Binder variants against the DNA polymerase III chi subunit

The target is the DNA polymerase III chi subunit.

Target sequence: MTEVLFYHLQRQPLEAVLPTLVEKSLERGWRVAIESPERERLAALDDHLWTYREESFLPHGTEADPDASSQPVVLTTSPDNPNDASVRFLVDGATLSVEAARYDRIVVLFDGNDDEALAEARGQWRVAREQGFDVTYWQQDERGRWQKKA

Starting binder: MKKLTFEEFLKEIRKKFEEQVKEGKFDPKEFLKDAKRELWHYLQNEGYSGGGYDKGDKNRQEIIKEFIKFLKELIKEFEERQR

Predicted complex (target, then binder):
């Protein structure tokens, strides 16, 4: 059964949270797709995933790479699954696709300080529940620890 | 297809460093990003499948660690030349 996890970004920006979640997915041996509908945001995330820590090495590619199908992490602007990922990250307003059930895990990260993003995430939460997915909701406490709220 | 040894790969990266410095085009953040992308291509050509975090593959982990140390030394050399 597909798990759909909603991460309410409030205390930290996407750039601070995303690399850690992707690292954990890779540590489990999963392949990852990251979807952002905004081309410039995707390019910035691509650069960020190489440089977020001086010692980091998070192997990834983009949908434009000729070897996208063999990458452990692929950044994409479309609902396609170029690397046959089992975990899909939806960022910057990317939404659940009709193919959502094909993933083991879908992670939705949204800016909880942006009223429009919050409203869109609530709509996606409703859609995910209506589809019968196993849906959970996460927020950071005052110490920055992720807490399951629903 | 001819595969580079890791030592040959490092020599190519140092050559790029020297060229960028000579031409006044060296940017530590861009160089770090580009060099990490090149290491990833190198590792793929060596048959590493990607997960990136296989704790049982000490050779891969040592190559990544050694490379990052190498990049930090190049950036330090650049900073020293700017004094």

Every structure and every outcome below was computed by a structure prediction model, and none has been tested in the lab.

It was Ile75 to Lys that was being evaluated first, and the resulting binder was predicted to be a tighter binder of the target than the starting design. Residue 75 lies on the binder's helix 3, where the isoleucine had no lasting contact with the target. The lysine formed a salt bridge with the target's Glu54. Elsewhere, the binder's Leu32 came to rest on the target's Thr51, while the binder's Lys72 lost its contact with Glu54. A positive side chain facing a negative one probably explains the gain. This variant became the running best.

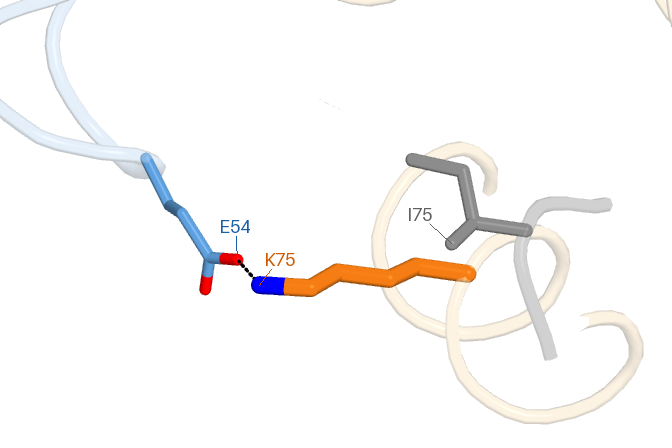
Close-up of Ile75 to Lys, with the old side chain in gray, the new one in orange and the target's Glu54 in blue. These views use one predicted model apiece and draw its polar contacts as dashes; the discussion ignores those that don't recur across predictions.

The next variant combined three swaps: Lys33 to Arg and Leu39 to Phe on helix 2, and Arg60 to Ala on helix 3. Predicted binding of the target by this binder improved. Arg33 kept the salt bridge that Lys33 had made with the target's Asp47 and still lay against Asp47 and Trp50, though it no longer touched Thr51. Phe39 covered the target's Phe57, as Leu39 had. Arg60 had only grazed the target's Pro59, and Ala60 left it alone. An aromatic ring against Phe57 may have helped, but the three swaps came together and none can be credited alone. All three were carried forward in the new running best.

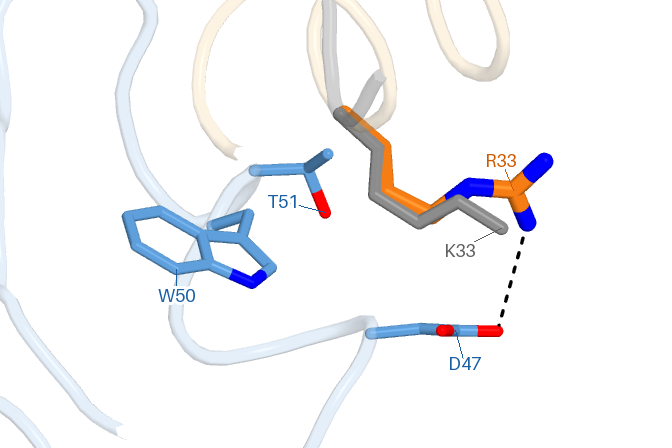
Close-up of Lys33 to Arg, with the target's Asp47, Trp50 and Thr51.

Next came Leu32 to Arg on helix 2, Gly50 to Arg in the loop between helices 2 and 3, and Lys65 to Glu on helix 3. Predicted affinity for the target after these swaps: unchanged. Leu32 had rested on the target's Thr51; Arg32 instead hydrogen-bonded to the backbone of Thr51 and lay along Glu54. Gly50 had brushed Pro59, whereas Arg50 reached the backbone of the target's Leu26 and Trp30 and touched Gly29. Residue 65 was clear of the target both before and after. The binder's Lys75 kept its salt bridge with Glu54 but packed against it less closely, which may have offset some of the new contacts. The running best stayed in place.

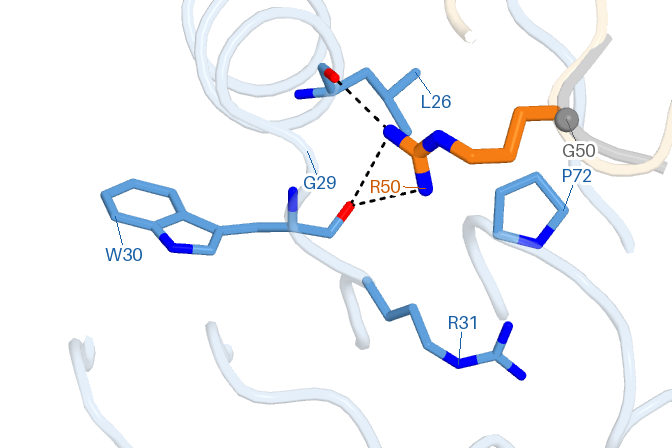
Close-up of Gly50 to Arg, with the target's Leu26, Gly29, Trp30, Arg31 and Pro72.

It was Lys36 to Ala, on helix 2, that was being evaluated next, and the resulting binder was predicted to be a much looser binder of the target than the running best. Lys36 had hydrogen-bonded to the backbone of four target residues, Trp50, Arg53, Glu54 and Ser56, while lying against the Trp50 side chain. Ala36 kept only the touch on Trp50. Its short, nonpolar side chain cannot make those hydrogen bonds, which is the likely reason for the loss. As the only swap in the variant, it points directly at Lys36. The running best was kept.

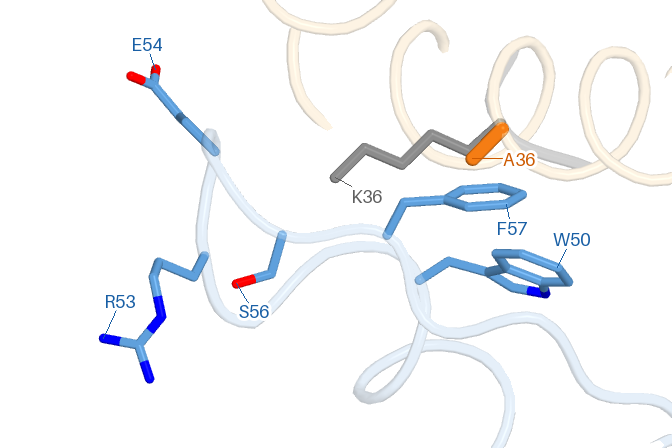
Close-up of Lys36 to Ala, with the target's Trp50, Arg53, Glu54, Ser56 and Phe57.

The following variant carried Lys36 to Tyr and Trp40 to Tyr, both on helix 2, and Tyr53 to Ile in the loop. Predicted binding of the target by this binder deteriorated sharply. Tyr36 held one backbone hydrogen bond, to the target's Glu54, and lay against Trp50, Ser56 and Phe57. Tyr40 preserved the hydrogen bond to Gln71 and most of Trp40's contacts, but not the one with Pro72. Ile53 stayed on Leu26 and Pro59, gave up Glu27 and picked up Pro72. The missing hydrogen bonds at position 36 are a plausible cause, though the swaps were not separated. The running best did not change.

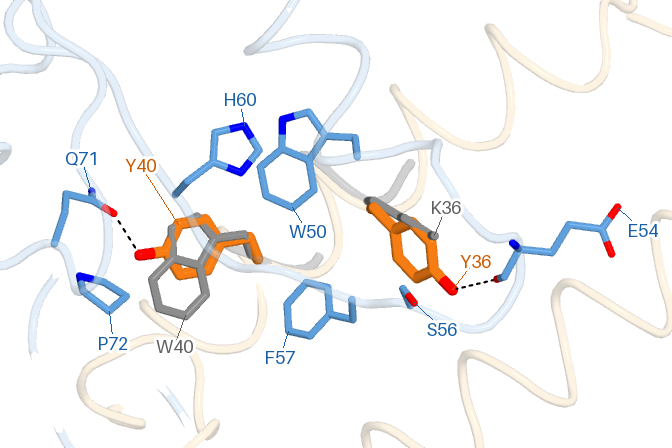
Close-up of Trp40 to Tyr and Lys36 to Tyr, with target residues including Trp50, Glu54, Ser56, Phe57 and Gln71.

Lys3 to Gly near the start of the chain was then combined with Tyr53 to Lys and Gly56 to His, both in the loop before helix 3. Predicted affinity for the target after these swaps: unchanged. Residues 3 and 56 had no lasting contact with the target in either version. Tyr53 had lain against the target's Leu26, Glu27 and Pro59, and Lys53 lost all three. The result suggests that the Tyr53 contacts added little, although another swap could have masked a cost. The running best remained.

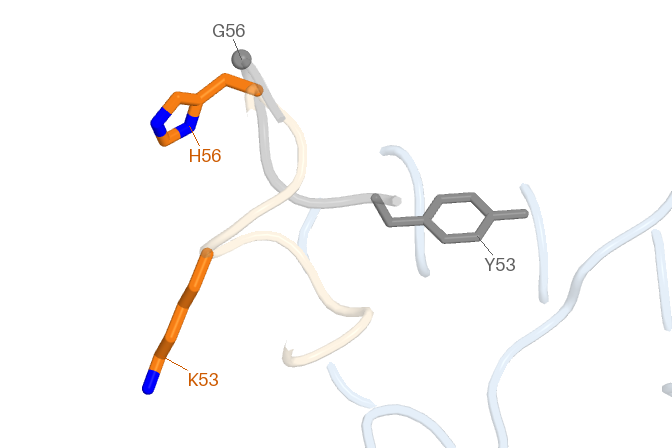
Close-up of Tyr53 to Lys and Gly56 to His, with the old binder laid onto the new pose.

It was the trio of Arg37 to Glu and Phe39 to Glu on helix 2, with Lys72 to Ile on helix 3, that was being evaluated next, and the resulting binder was predicted to be a far looser binder of the target than the running best. Arg37 had bridged to the target's Asp46 and Asp47 and covered Trp50, and Phe39 had covered Phe57. Neither glutamate kept a lasting contact. Ile72 settled on Glu55, which Lys72 had only skimmed. The whole modelled pose also shifted. Placing a negative charge near two aspartates probably hurt, but the variant does not separate that from the loss of Phe39. The running best held.

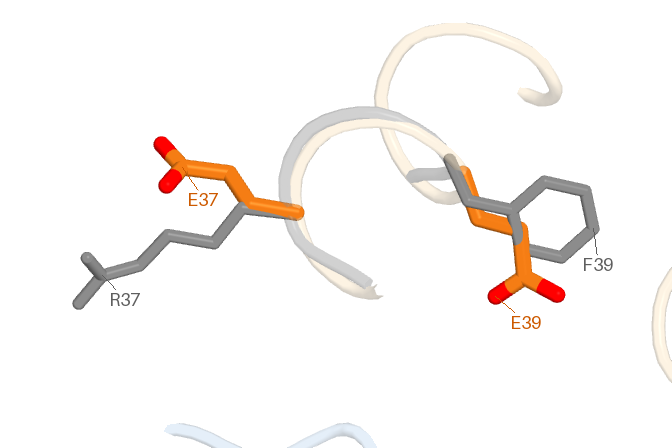
Close-up of Arg37 to Glu and Phe39 to Glu, with the old binder laid onto the new pose.

Ile64 to Tyr, on helix 3, was tried alone. Predicted binding of the target by this binder deteriorated. Ile64 had rested on the target's Phe57. Tyr64 still did, and it added contacts with Glu55 and Ser56 and hydrogen bonds to the backbone of both. Nearby, the binder's Lys72 gained contact with Glu54 while Lys75 packed on it less closely. The contact list therefore does not explain the loss; the larger side chain may simply fit less well here. The running best was retained.

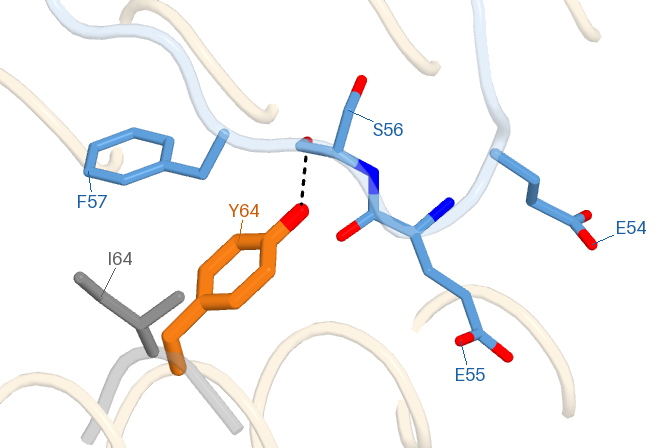
Close-up of Ile64 to Tyr, with the target's Glu54, Glu55, Ser56 and Phe57.

Another variant joined Leu32 to Ile and Lys36 to Asn on helix 2 with Ile68 to Lys on helix 3. Predicted affinity for the target after these swaps: reduced. Ile32 only skimmed the target's Trp50 and Thr51, where Leu32 had rested firmly on Thr51. Asn36 kept a single backbone hydrogen bond, to Trp50, out of Lys36's four. Ile68 had lain against Glu55; Lys68 moved to Phe57 and hydrogen-bonded to the backbone of Ser56. Asparagine is shorter than lysine and uncharged, which may account for much of the loss, but the swaps were not tested apart. The running best stayed put.

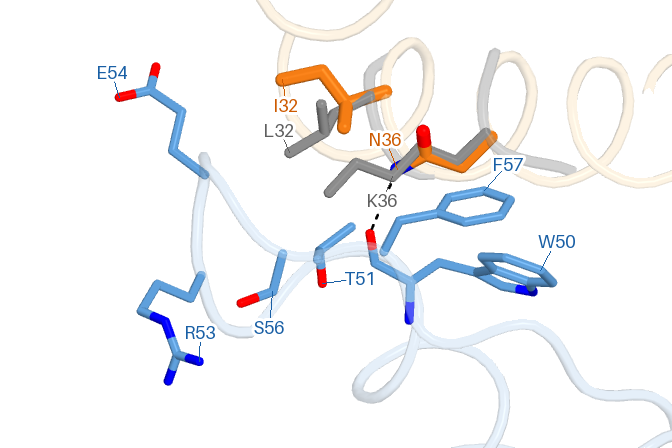
Close-up of Lys36 to Asn and Leu32 to Ile, with target residues including Trp50, Thr51, Arg53, Glu54 and Ser56.

It was Lys29 to Val, on helix 2, that was being evaluated next, and the resulting binder was predicted to be as tight a binder of the target as the running best. Both side chains rested on the target's Thr51. Since Lys29 had made no salt bridge, losing its charge probably cost little. The running best was unchanged.

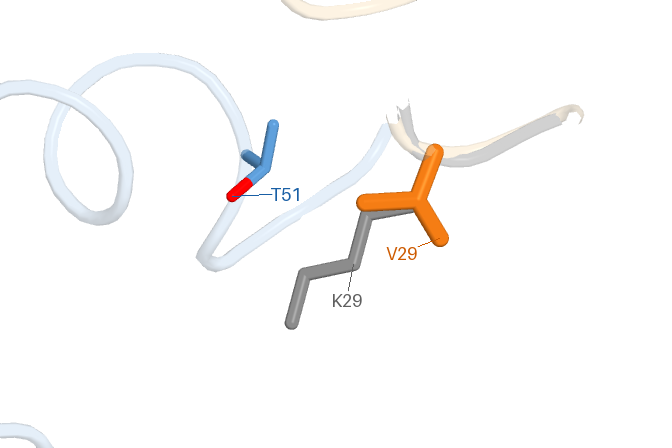
Close-up of Lys29 to Val, with the target's Thr51.

Arg33 to Lys on helix 2 was then grouped with Gly56 to Lys in the loop and Lys72 to Met on helix 3. Predicted binding of the target by this binder remained comparable. Lys33 kept the salt bridge with the target's Asp47 and the contact with Trp50, and touched Thr51 again. Residue 56 stayed clear of the target, while Met72 lay against Glu54 and Glu55. Either positive side chain seems able to serve at position 33. The running best carried on.

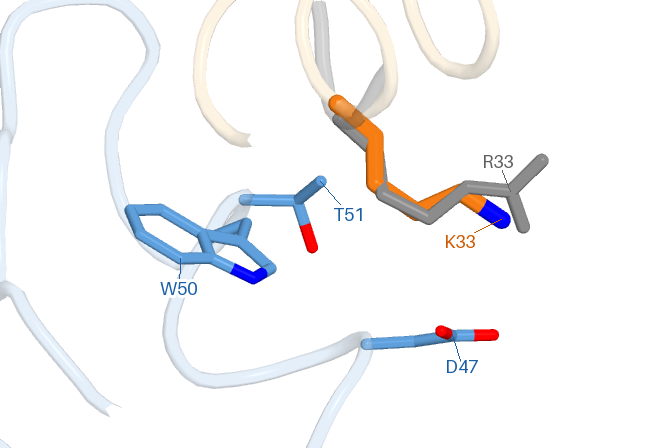
Close-up of Arg33 to Lys, with the target's Asp47, Trp50 and Thr51.

Next, Arg37 to Tyr on helix 2, Gly51 to Arg in the loop and Lys75 to Phe on helix 3 were made together. Predicted affinity for the target after these swaps: reduced. Tyr37 still covered the target's Trp50 but lost the salt bridges to Asp46 and Asp47. Phe75 still touched Glu54, without its salt bridge. Arg51 reached Gly29, Trp30 and Arg31, the last of which carries the same charge, and the binder's Tyr53 lost its contacts with Leu26 and Pro59. The lost charge pairs are a likely cause, though no single swap can be blamed. The running best was not replaced.

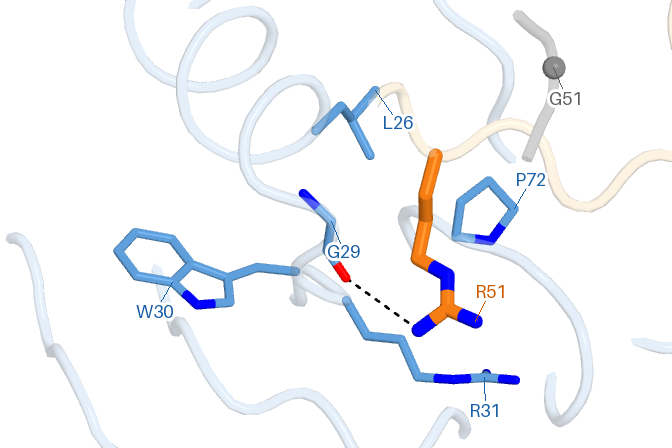
Close-up of Gly51 to Arg, with the target's Leu26, Gly29, Trp30, Arg31 and Pro72 and the old binder laid onto the new pose.

It was Lys29 to Trp, again on helix 2, that was being evaluated next, and the resulting binder was predicted to be as tight a binder of the target as the running best. Trp29 kept the contact with the target's Thr51, added a hydrogen bond to it and also touched Asp47. These extra contacts brought no predicted gain, and the contacts do not show why. The running best stood.

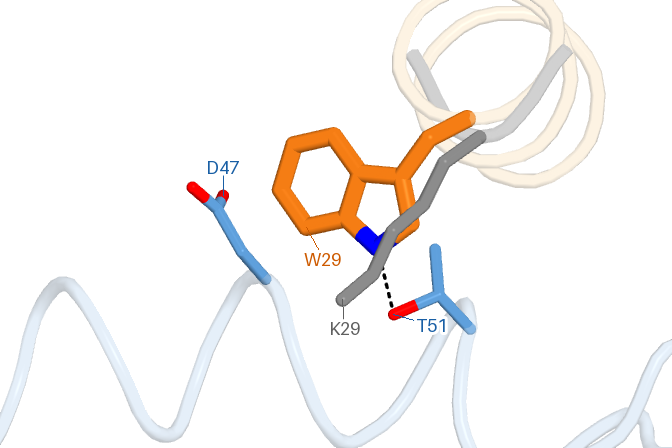
Close-up of Lys29 to Trp, with the target's Asp47 and Thr51.

Lys36 to Arg on helix 2, Tyr53 to Ile in the loop and Ile68 to Lys on helix 3 formed another variant. Predicted binding of the target by this binder deteriorated. Arg36 made all four of Lys36's backbone hydrogen bonds and added contact with the target's Phe57. Ile53 kept only Pro59. Lys68 exchanged Ile68's packing on Glu55 for a hydrogen bond to its backbone, and the binder's Leu32 came away from Thr51. Losing greasy contact at positions 53 and 68 may have contributed, but the cause remains open. The running best was kept as before.

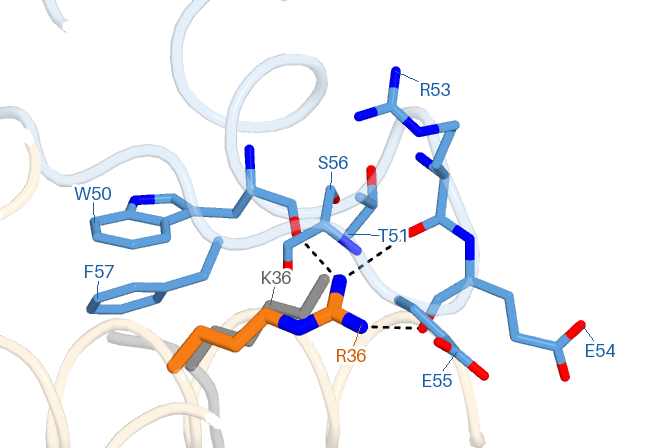
Close-up of Lys36 to Arg, with target residues including Trp50, Arg53, Glu54, Ser56 and Phe57.

A helix 2 variant followed, with Leu32 to Lys, Arg33 to Lys and Arg37 to Tyr. Predicted affinity for the target after these swaps: reduced. Lys32 still rested on the target's Thr51, and Lys33 kept its salt bridge with Asp47. Tyr37 covered Trp50 but again lost the salt bridges to Asp46 and Asp47. That loss of charge pairing is the likeliest cause, though not an isolated one. The running best remained the same.

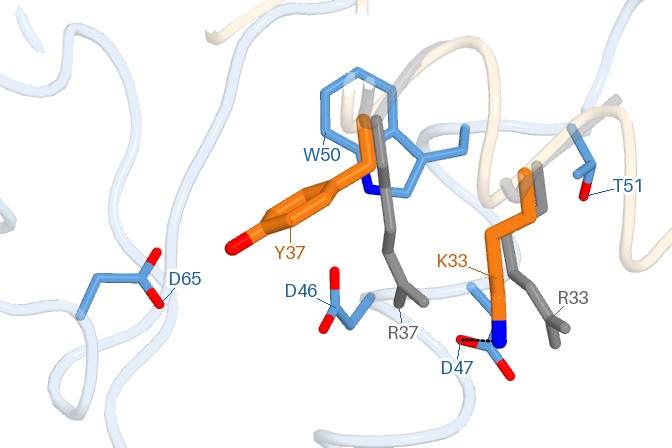
Close-up of Arg33 to Lys and Arg37 to Tyr, with target residues including Asp46, Asp47, Trp50 and Thr51.

It was Leu32 to Arg alone that was being evaluated next, and the resulting binder was predicted to be as tight a binder of the target as the running best. As in the earlier group, Arg32 replaced the packing on the target's Thr51 with a hydrogen bond to its backbone and contact with Glu54. The new polar contacts may roughly balance the greasy one lost. The running best did not move.

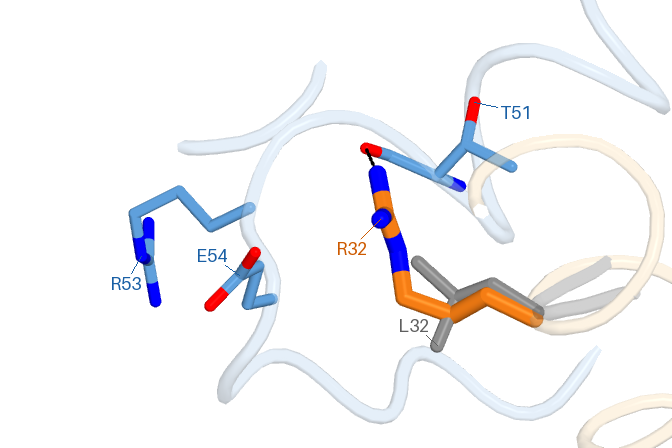
Close-up of Leu32 to Arg, with the target's Thr51, Arg53 and Glu54.

Lys2 to Leu, near the start of the chain, was tried by itself. Predicted binding of the target by this binder remained comparable. Neither side chain had a lasting contact with the target, which fits the lack of effect. The running best was left alone.

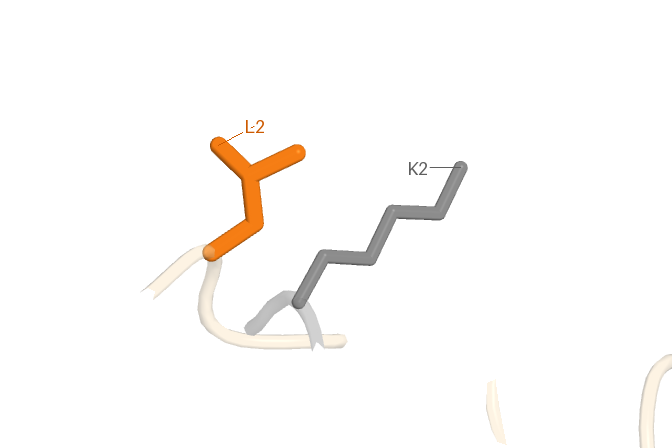
Close-up of Lys2 to Leu.

Ser49 to Leu changed a loop residue just after helix 2. Predicted affinity for the target after this swap: unchanged. Ser49 had skimmed the target's Ser70 and Pro72, and Leu49 skimmed only Pro72. With so little contact either way, a small effect is unsurprising. The running best persisted.

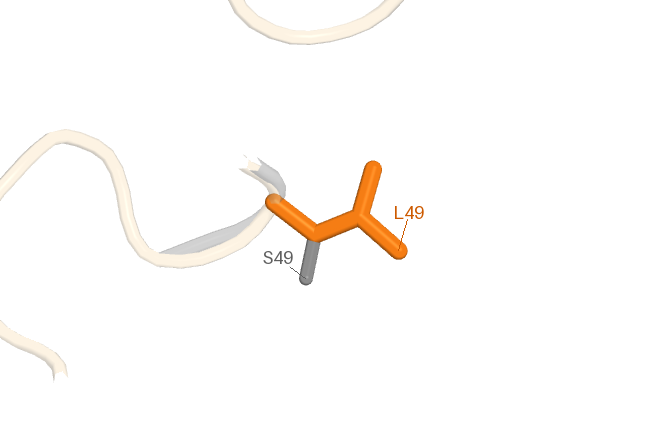
Close-up of Ser49 to Leu.

It was Ser49 to Pro that was being evaluated next, and the resulting binder was predicted to be as tight a binder of the target as the running best. Pro49 also just reached the target's Pro72, so this edge position again seemed to matter little. The running best was not displaced.

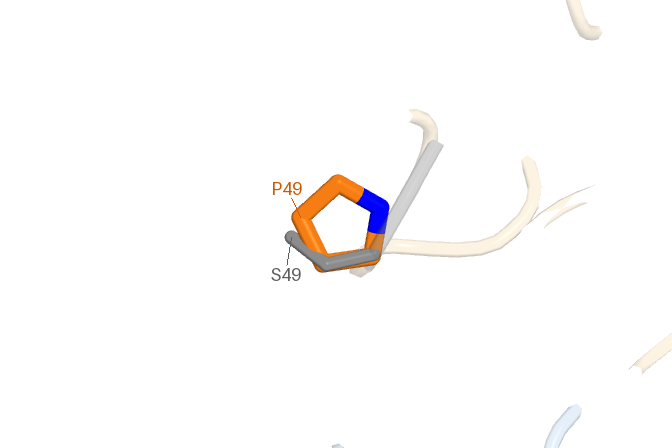
Close-up of Ser49 to Pro.

The overall best was therefore the variant carrying Ile75 to Lys, Lys33 to Arg, Leu39 to Phe and Arg60 to Ala. It was predicted to bind far more tightly than the starting design.

Best design: MKKLTFEEFLKEIRKKFEEQVKEGKFDPKEFLRDAKREFWHYLQNEGYSGGGYDKGDKNAQEIIKEFIKFLKELKKEFEERQR

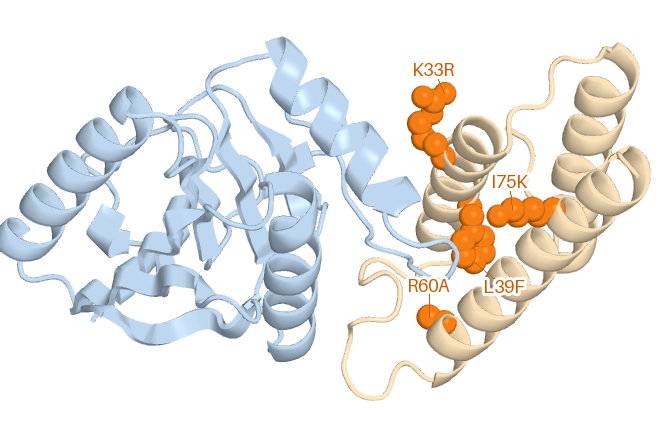
The whole final complex, with the target in pale blue, the binder in pale orange and the side chains that differ from the start as orange spheres.

The predictions favor a binder whose helix 2 brings positive charge to the target's Asp46 and Asp47 and aromatic cover to Trp50 and Phe57. Lys36 is the clearest anchor: alanine alone was costly, and every group that replaced it also did worse, even with arginine. Position 33 appears to accept lysine or arginine. Arg37 looks worth keeping, since all three groups that replaced it lost ground, though never in isolation. Large aromatics suit positions 39 and 40, with the same caution. On helix 3, Ile64 is favored over tyrosine, Lys75 pairs well with Glu54, and Ile68 is best left alone until lysine there is tested singly.

What to avoid is negative charge facing the acidic patch, and short or uncharged side chains at position 36. Positions 2, 29 and 49 tolerated every swap tried, and position 32 accepted arginine, so they offer freedom but little predicted gain. Extra contacts alone were a poor guide: Tyr64 and Trp29 both added some without improving predicted affinity.